# Fitting a minibinder to a restriction enzyme domain

The target is a Bacteroidota protein containing a type I restriction enzyme R protein N-terminal domain: MQKLNFPQYQFDVKRDDDRLFILDQVRKKWVSLTPEEWVRQHTIAFLVMERKFPAGLIGIEKAVKINQMNKRFDVVCYNQDTNPVLLVECKAPEVEITQTVLDQALRYNSQLQVNYLLLTNGITHVIAFVDYKNKKLEYLDNIPSFDTIKG

The starting binder is an 83-residue miniprotein: MPLARSLREAVRRHIAVLLTLIRLLDAGDWEVTMPFIGDDGRRRVVSVRLDDGRVSARLHDGDDDEAAAAREAREVLPEIRRR

A model of the two together, with the target as the first chain:
């Protein structure tokens, strides 16, 4: 698999026939290993290990009902009151993170109004803090720690 | 997205995000704050506000050059709205 702009982590990978699988430690199951899944698993590992997010407060591929439609987010992180605090969109490394990707993330978040967004293809990371009360958006250099974001 | 490498590029990105937020939320005004790399290679931070068609901007590094940032925003806004 491609080397990413994340720390190196140890993952359990297996081959079953001609298919590759990776052990997802959050969902406790083997999932198909695609380029996008490789990015997702690194992002989860980074959040848990480097930013102290509790693994039990991370939801993967969660469907969230928004008015008359269901929207599925790649990763949703919750605080200890079970409110979503970070939405993550993962793309395969060959997919460029563009303004269009950010616009789509903002569209999905317009109803949920979660304050932190992370867009990543494993190489480029875009982190936004959106303060809906004060009508401000700020790009951040780093993903905040759980202690910062939970509040 | 790598950091913008000019004030003009940074302002363009701010306005695109502002127009998206205002359209999606049917809200009156928003402010976007982003870092960029200035001509001197230093990291700078600029905020751009769009309120009822009026644009303003502020550089954060203690520099009181609102006129330059505001001029860039006024020149860029029509270009982005044509998209």
């Amino acid at each position: 698999m491609q080397k990413l702009n994340f720390p190196q982590y140890q993952f359990d990978v297996k081959r079953d026939d001609d298919r590759l699988f990776i052990l997802d430690q959050v969902r406790k199951k083997w999932v198909s290993l695609t380029p996008e899944e490789w990015v997702r698993q690194h992002t989860i590992a980074f959040l848990v290990m480097e930013r102290k997010f509790p693994a039990g407060l991370i939801g993967i591929e969660k469907a969230v009902k928004i008015n008359q439609m269901n929207k599925r987010f790649d990763v949703v992180c919750y605080n200890q009151d079970t409110n979503p605090v970070l939405l993550v969109e993962c793309k395969a490394p060959e997919v460029e993170i563009t303004q269009t990707v950010l616009d789509q993330a903002l569209r999905y978040n317009s109803q949920l109004q979660v304050n932190y967004l992370l867009l990543t293809n494993g190489i480029t990371h875009v982190i936004a803090f959106v303060d809906y009360k004060n009508k401000k958006l700020e790009y951040l250099d780093n993903i905040p720690s759980f202690d910062t974001i939970k509040g | 997205m790598p950091l913008a490498r000019s004030l003009r590029e940074a302002v363009r990105r701010h306005i695109a995000v502002l127009l998206t937020l205002i359209r999606l939320l049917d809200a009156g005004d928003w402010e976007v704050t982003m870092p960029f790399i200035g001509d001197d290679g230093r990291r700078r931070v600029v905020s751009v506000r769009l309120d009822d068609g009026r644009v303003s901007a502020r550089l954060h590094d203690g520099d009181d050059d609102e006129a330059a940032a505001a001029r860039e925003a006024r020149e860029v806004l029509p270009e982005i709205r044509r998209r």

The site includes a target helix bearing Q99, D103, L106, R107 and S110, and a strand running from K135 to Y139, with V130 and Y132 nearby. The binder lays its first helix across this surface and pairs its first strand with the target's. All structures and outcomes here are computed predictions, not measurements.

Each trial makes one mutation in the working design, the best binder so far.

## The paired strands and the binder's N-terminal region

Consider T33N. Binder T33 forms backbone hydrogen bonds with target L137 and Y139 and rests against E138. Does the mutation raise, lower or preserve binding?

It lowers predicted binding and is dropped. N33 keeps all those contacts, so they do not explain the loss. Threonine's branched side chain may simply suit a strand better.

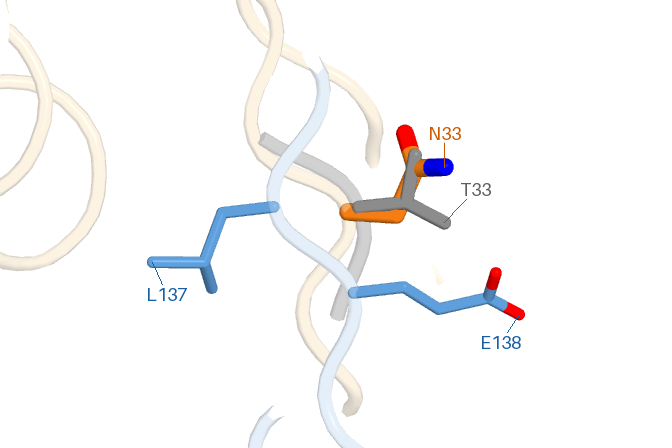
T33N beside target L137 and E138, with the old side chain gray, the new one orange and target residues blue. The close-ups each come from a single predicted structure, whose polar contacts are dashed; the text counts only contacts that most of the models share.

M1S shortens the binder's first residue, which touches target T98 from a loop. Does the variant gain or lose affinity?

Neither: predicted affinity is about the same, and M1 stays. S1 makes no lasting contact, which suggests that the methionine's contact adds little.

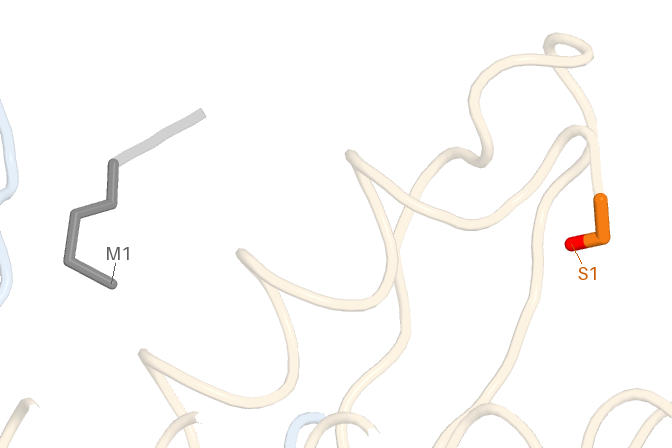
M1S, with the old binder laid onto the new pose.

H14P replaces a histidine in the binder's helix that has no consistent contact with the target. Does it impair binding?

No, it improves predicted binding, and P14 joins the working design. Proline makes no firm contact either. Elsewhere, binder W30 gains target D131 and binder V32 gains Y139, while binder L21 loses L106 and L137 and binder L25 loses S110. Proline's rigid backbone may shift how the helix sits, but the contacts give no clear explanation.

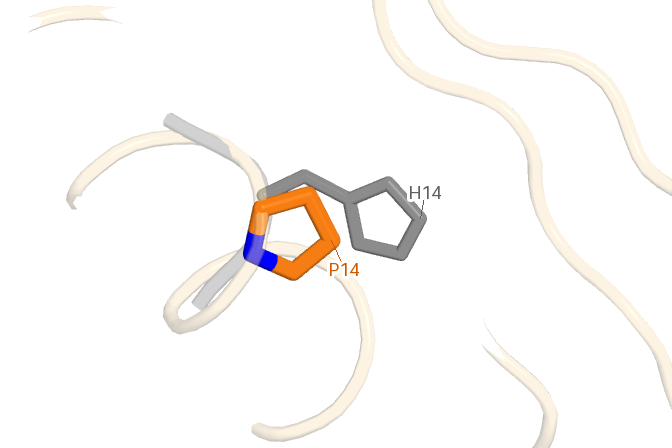
Close-up of H14P on the binder.

V32L enlarges a binder strand residue lying against target L137 and Y139. How does the variant bind compared with the working design?

It is predicted to bind more weakly, so V32 stays. Leucine touches the same pair and binder L21 regains its contacts, but the hydrogen bond from binder T20 to target D103 disappears, as does binder A16's contact with Q99. The longer side chain may nudge the helix out of place.

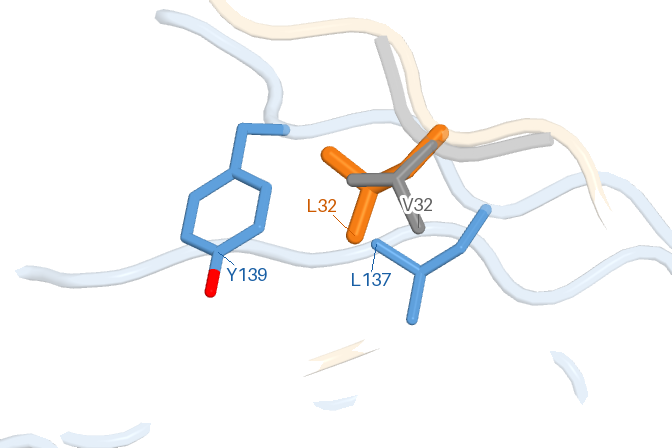
V32L with target L137 and Y139.

## Side chains around target L137 and Q99

W30F shrinks a ring in a binder loop, where tryptophan touches target V130, D131, Y132, K135 and K136. How does the variant stack up?

It is roughly level in predicted binding, and W30 stays. Phenylalanine reaches only the two lysines, and binder T20 loses its hold on target D103, while binder L21 and L25 regain contacts. A smaller aromatic ring seems to be enough.

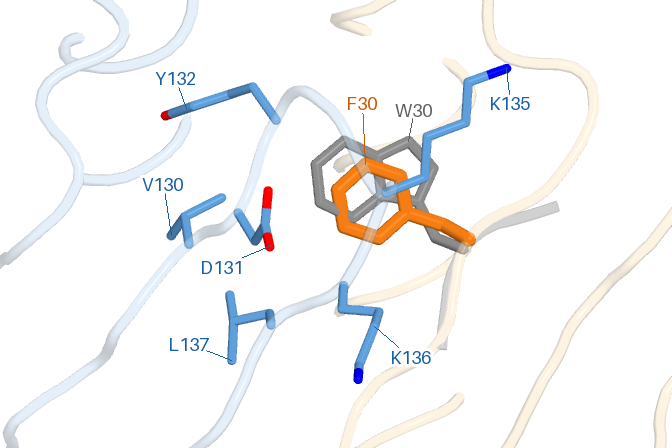
W30F among target V130, Y132, K135 and K136.

Consider L21W in the binder's helix. L21 touched target L106 and L137 at the start but has no steady partner in the working design. Does the mutation raise, lower or preserve binding?

It lowers predicted binding and is set aside. W21 reaches target L106, but binder L24 loses its own contact with that residue. The large ring probably crowds its neighbor.

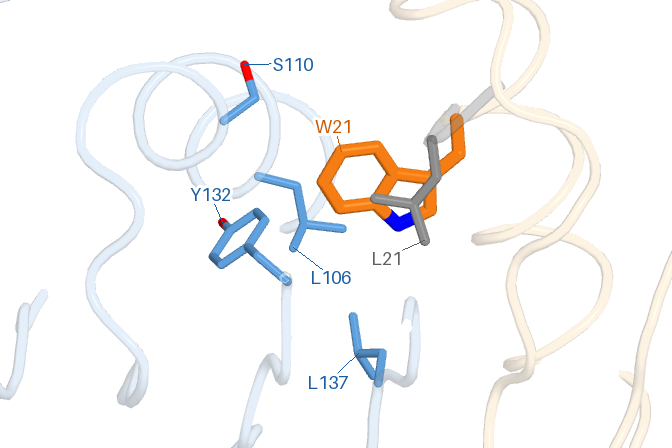
L21W near target L106, S110, Y132 and L137.

A16I enlarges a binder helix residue that touches target Q99. Does the variant gain or lose affinity?

Neither: affinity is expected to hold about steady, and A16 stays. Isoleucine still touches only Q99, so its extra carbons apparently find little to bury against.

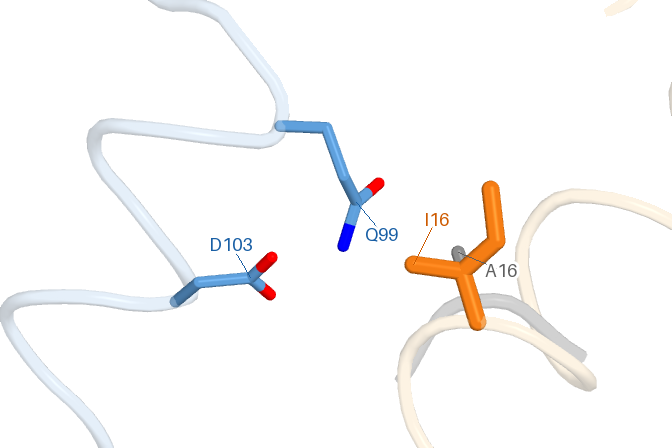
A16I beside target Q99 and D103.

V32G removes the binder side chain that rests on target L137 and Y139. Does it impair binding?

Yes, predicted binding is severely impaired, and V32 is kept. The variant has no reliably modelled position on the target. Glycine likely leaves a hydrophobic gap and loosens the strand. With leucine also faring worse, valine's size and branching appear well matched here.

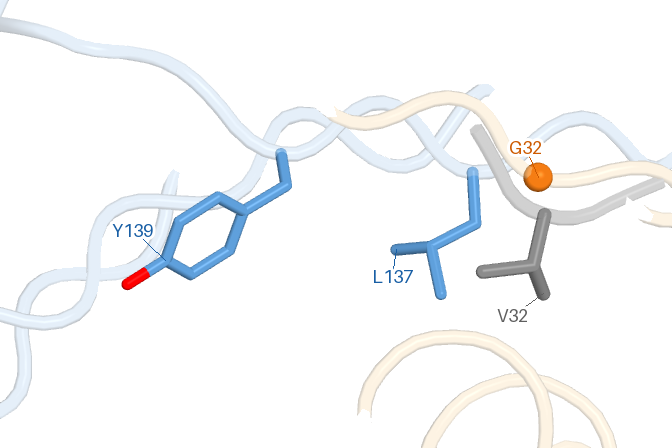
V32G with target L137 and Y139.

## The helix near target Q99 and Y139

V17T swaps a methyl group for a hydroxyl in the binder's helix, where valine only grazes target Q99, L102, L106, L137 and Y139. How does the variant bind?

It is predicted to bind more tightly, and T17 is carried forward. Threonine hydrogen-bonds to target Q99 and Y139 and sits against L137, while binder L21 regains L106 and L137. The likely benefit is that a side chain of nearly the same shape now satisfies two polar neighbors.

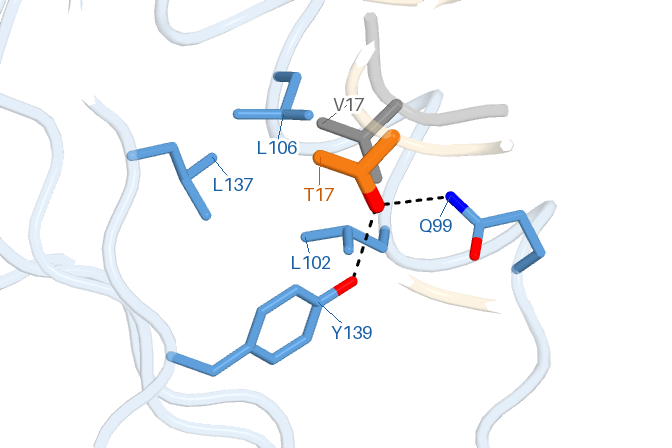
V17T among target Q99, L102, L106, L137 and Y139.

A16T puts a threonine one position earlier, where the binder's alanine touches target Q99. How does it stack up against the working design?

The two are roughly level in the prediction, so A16 remains. T16 touches Q99 without forming a hydrogen bond. As with isoleucine, the position seems to accept a larger residue without profiting from it.

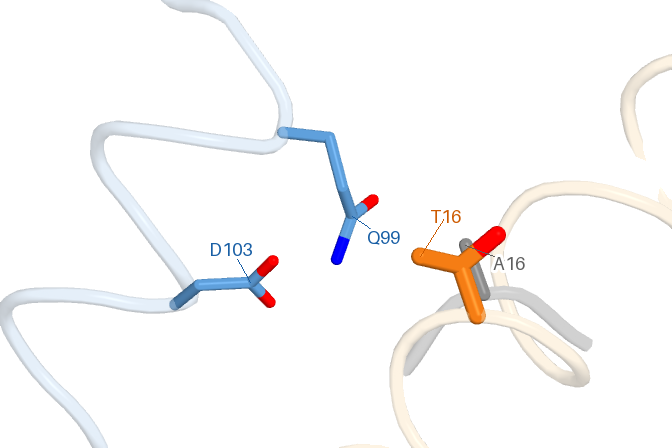
A16T beside target Q99 and D103.

Consider T17Y, which replaces the binder threonine bonded to target Q99 and Y139 and resting on L137. Does it raise, lower or preserve binding?

It lowers predicted binding sharply, and T17 stays. Tyrosine touches target Q99, L102, L106 and L137 but makes neither hydrogen bond. Binder A16 loses Q99, binder L21 loses L106, and binder R23 comes close to the like-charged target R107. The ring is probably too bulky for the space.

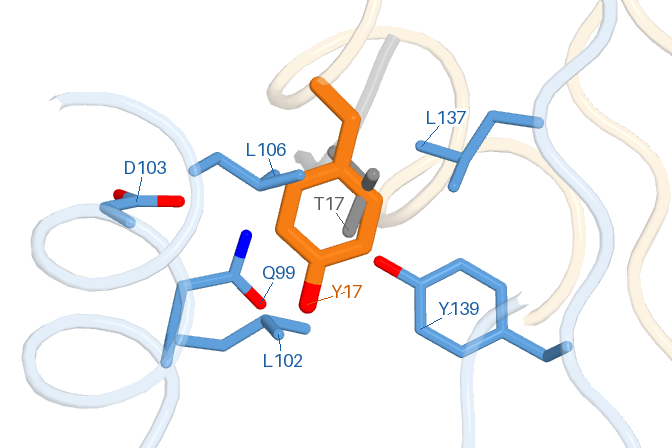
T17Y among target Q99, L102, L106, L137 and Y139.

P14W replaces the binder's proline, which now just brushes target Y139. Does the variant gain or lose affinity?

It loses a great deal of predicted affinity, so P14 is retained. Tryptophan finds no steady partner, and binder L21 loses target L106, though a few contacts form elsewhere. These changes hardly account for so large a drop. Since proline also beats histidine, compactness or backbone shape may be what matters.

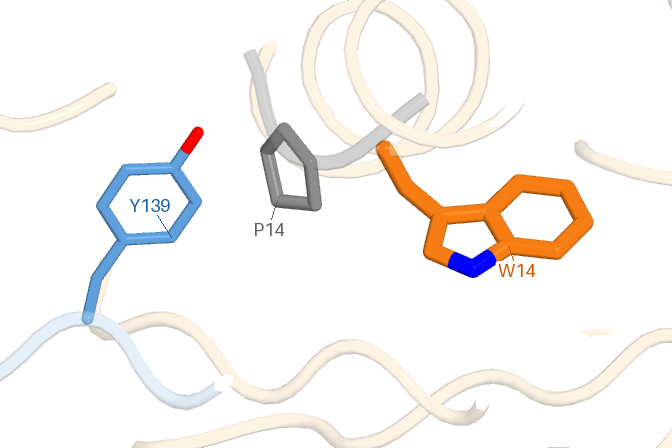
P14W near target Y139.

## The surface around target L106 and Y132

W30Q puts a polar amide in the binder's loop, where tryptophan now lies against target V130, Y132, K135 and K136. Does it impair binding?

Yes, predicted binding is badly impaired, and the mutation is dropped. No dependable bound arrangement emerges. Unlike phenylalanine, glutamine lacks the broad nonpolar face that probably anchors this loop.

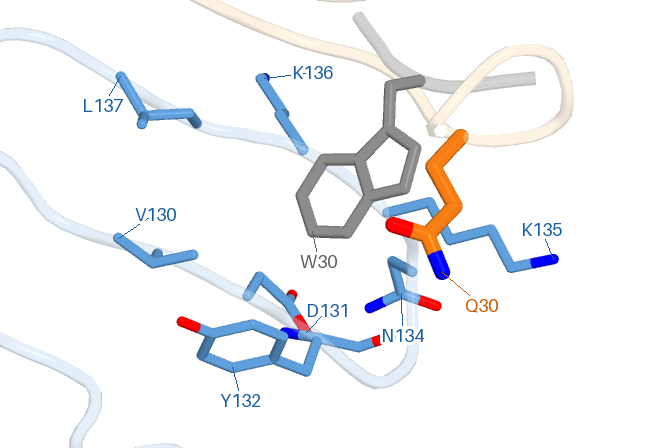
W30Q laid onto the earlier design's pose, near target V130, Y132, K135 and K136.

L21V shortens the binder helix residue that touches target L106 and L137. How does the variant bind?

It is predicted to bind about as well as the working design, which keeps L21. Valine only skims both leucines. Given the result with tryptophan, this position seems more tolerant of lost bulk than of added bulk.

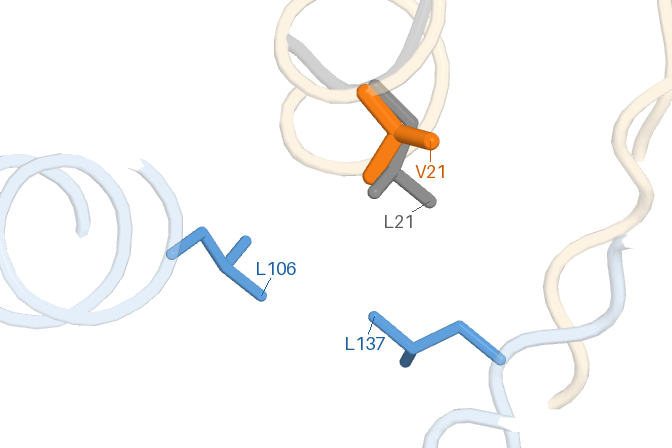
L21V with target L106 and L137.

W30D places a negative charge where the binder's tryptophan contacts target V130, Y132, K135 and K136. How does the variant stack up?

It falls far behind in predicted binding, and W30 stays. The complex again cannot be modelled with confidence. Any attraction to the target's lysines apparently fails to make up for the missing ring.

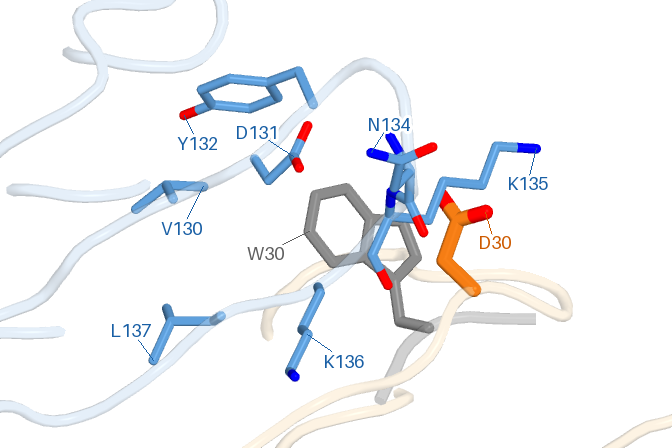
W30D laid onto the earlier design's pose, near target V130, Y132, K135 and K136.

Consider L25Q, which makes a binder helix residue polar where leucine leans on target Y132. Does it raise, lower or preserve binding?

It raises predicted binding, and Q25 enters the working design. Glutamine keeps the Y132 contact and adds a hydrogen bond to target S110. Its methylene groups can likely stand in for leucine while its amide meets the serine's hydroxyl.

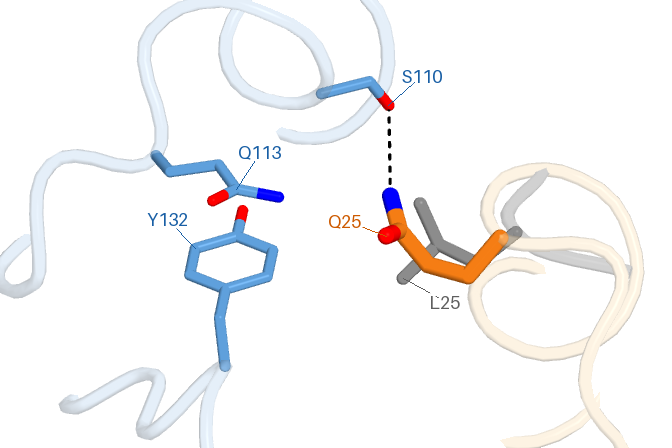
L25Q with target S110, Q113 and Y132.

## The whole interface

The best design overall carries H14P, V17T and L25Q, and is predicted to bind far better than the starting binder: MPLARSLREAVRRPIATLLTLIRLQDAGDWEVTMPFIGDDGRRRVVSVRLDDGRVSARLHDGDDDEAAAAREAREVLPEIRRR

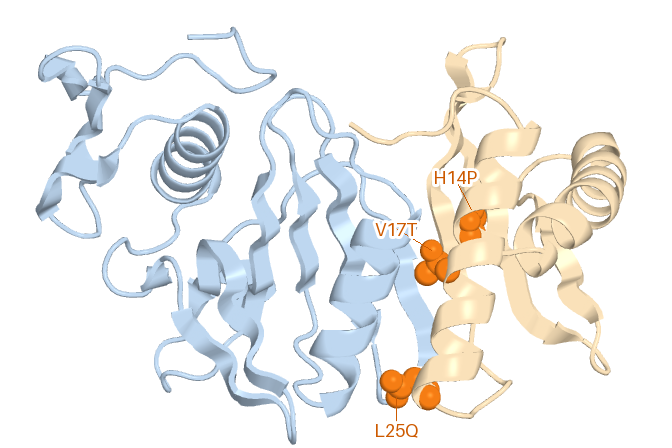
The final complex, with the target pale blue, the binder pale orange and the side chains that differ from the start as orange spheres.

The predictions favor a binder whose strand pairs through E31 and T33 with the backbone of target K135, L137 and Y139. Along that strand, threonine is preferred to asparagine at 33, and valine to leucine or glycine at 32. Binder position 30 calls for an aromatic ring against target K135 and K136, with tryptophan also reaching V130 and Y132.

On the binder's helix, the predictions favor modest polar side chains that meet specific partners: T17 for target Q99 and Y139, and Q25 for target S110. Position 21 suits leucine or valine near target L106 and L137. Proline does best of the residues tried at 14, for unclear reasons, while positions 1 and 16 tolerate the changes tried. The modelled interface also includes binder T20's hydrogen bond to target D103, binder L24's packing against L106 and R107, and salt bridges from binder D29, E31 and R43 to target K135, K136 and D141, though no trial mutates these residues.

The changes to avoid, according to the predictions, are large rings at binder positions 14, 17 and 21, glycine at 32, and glutamine or aspartate in place of the ring at 30.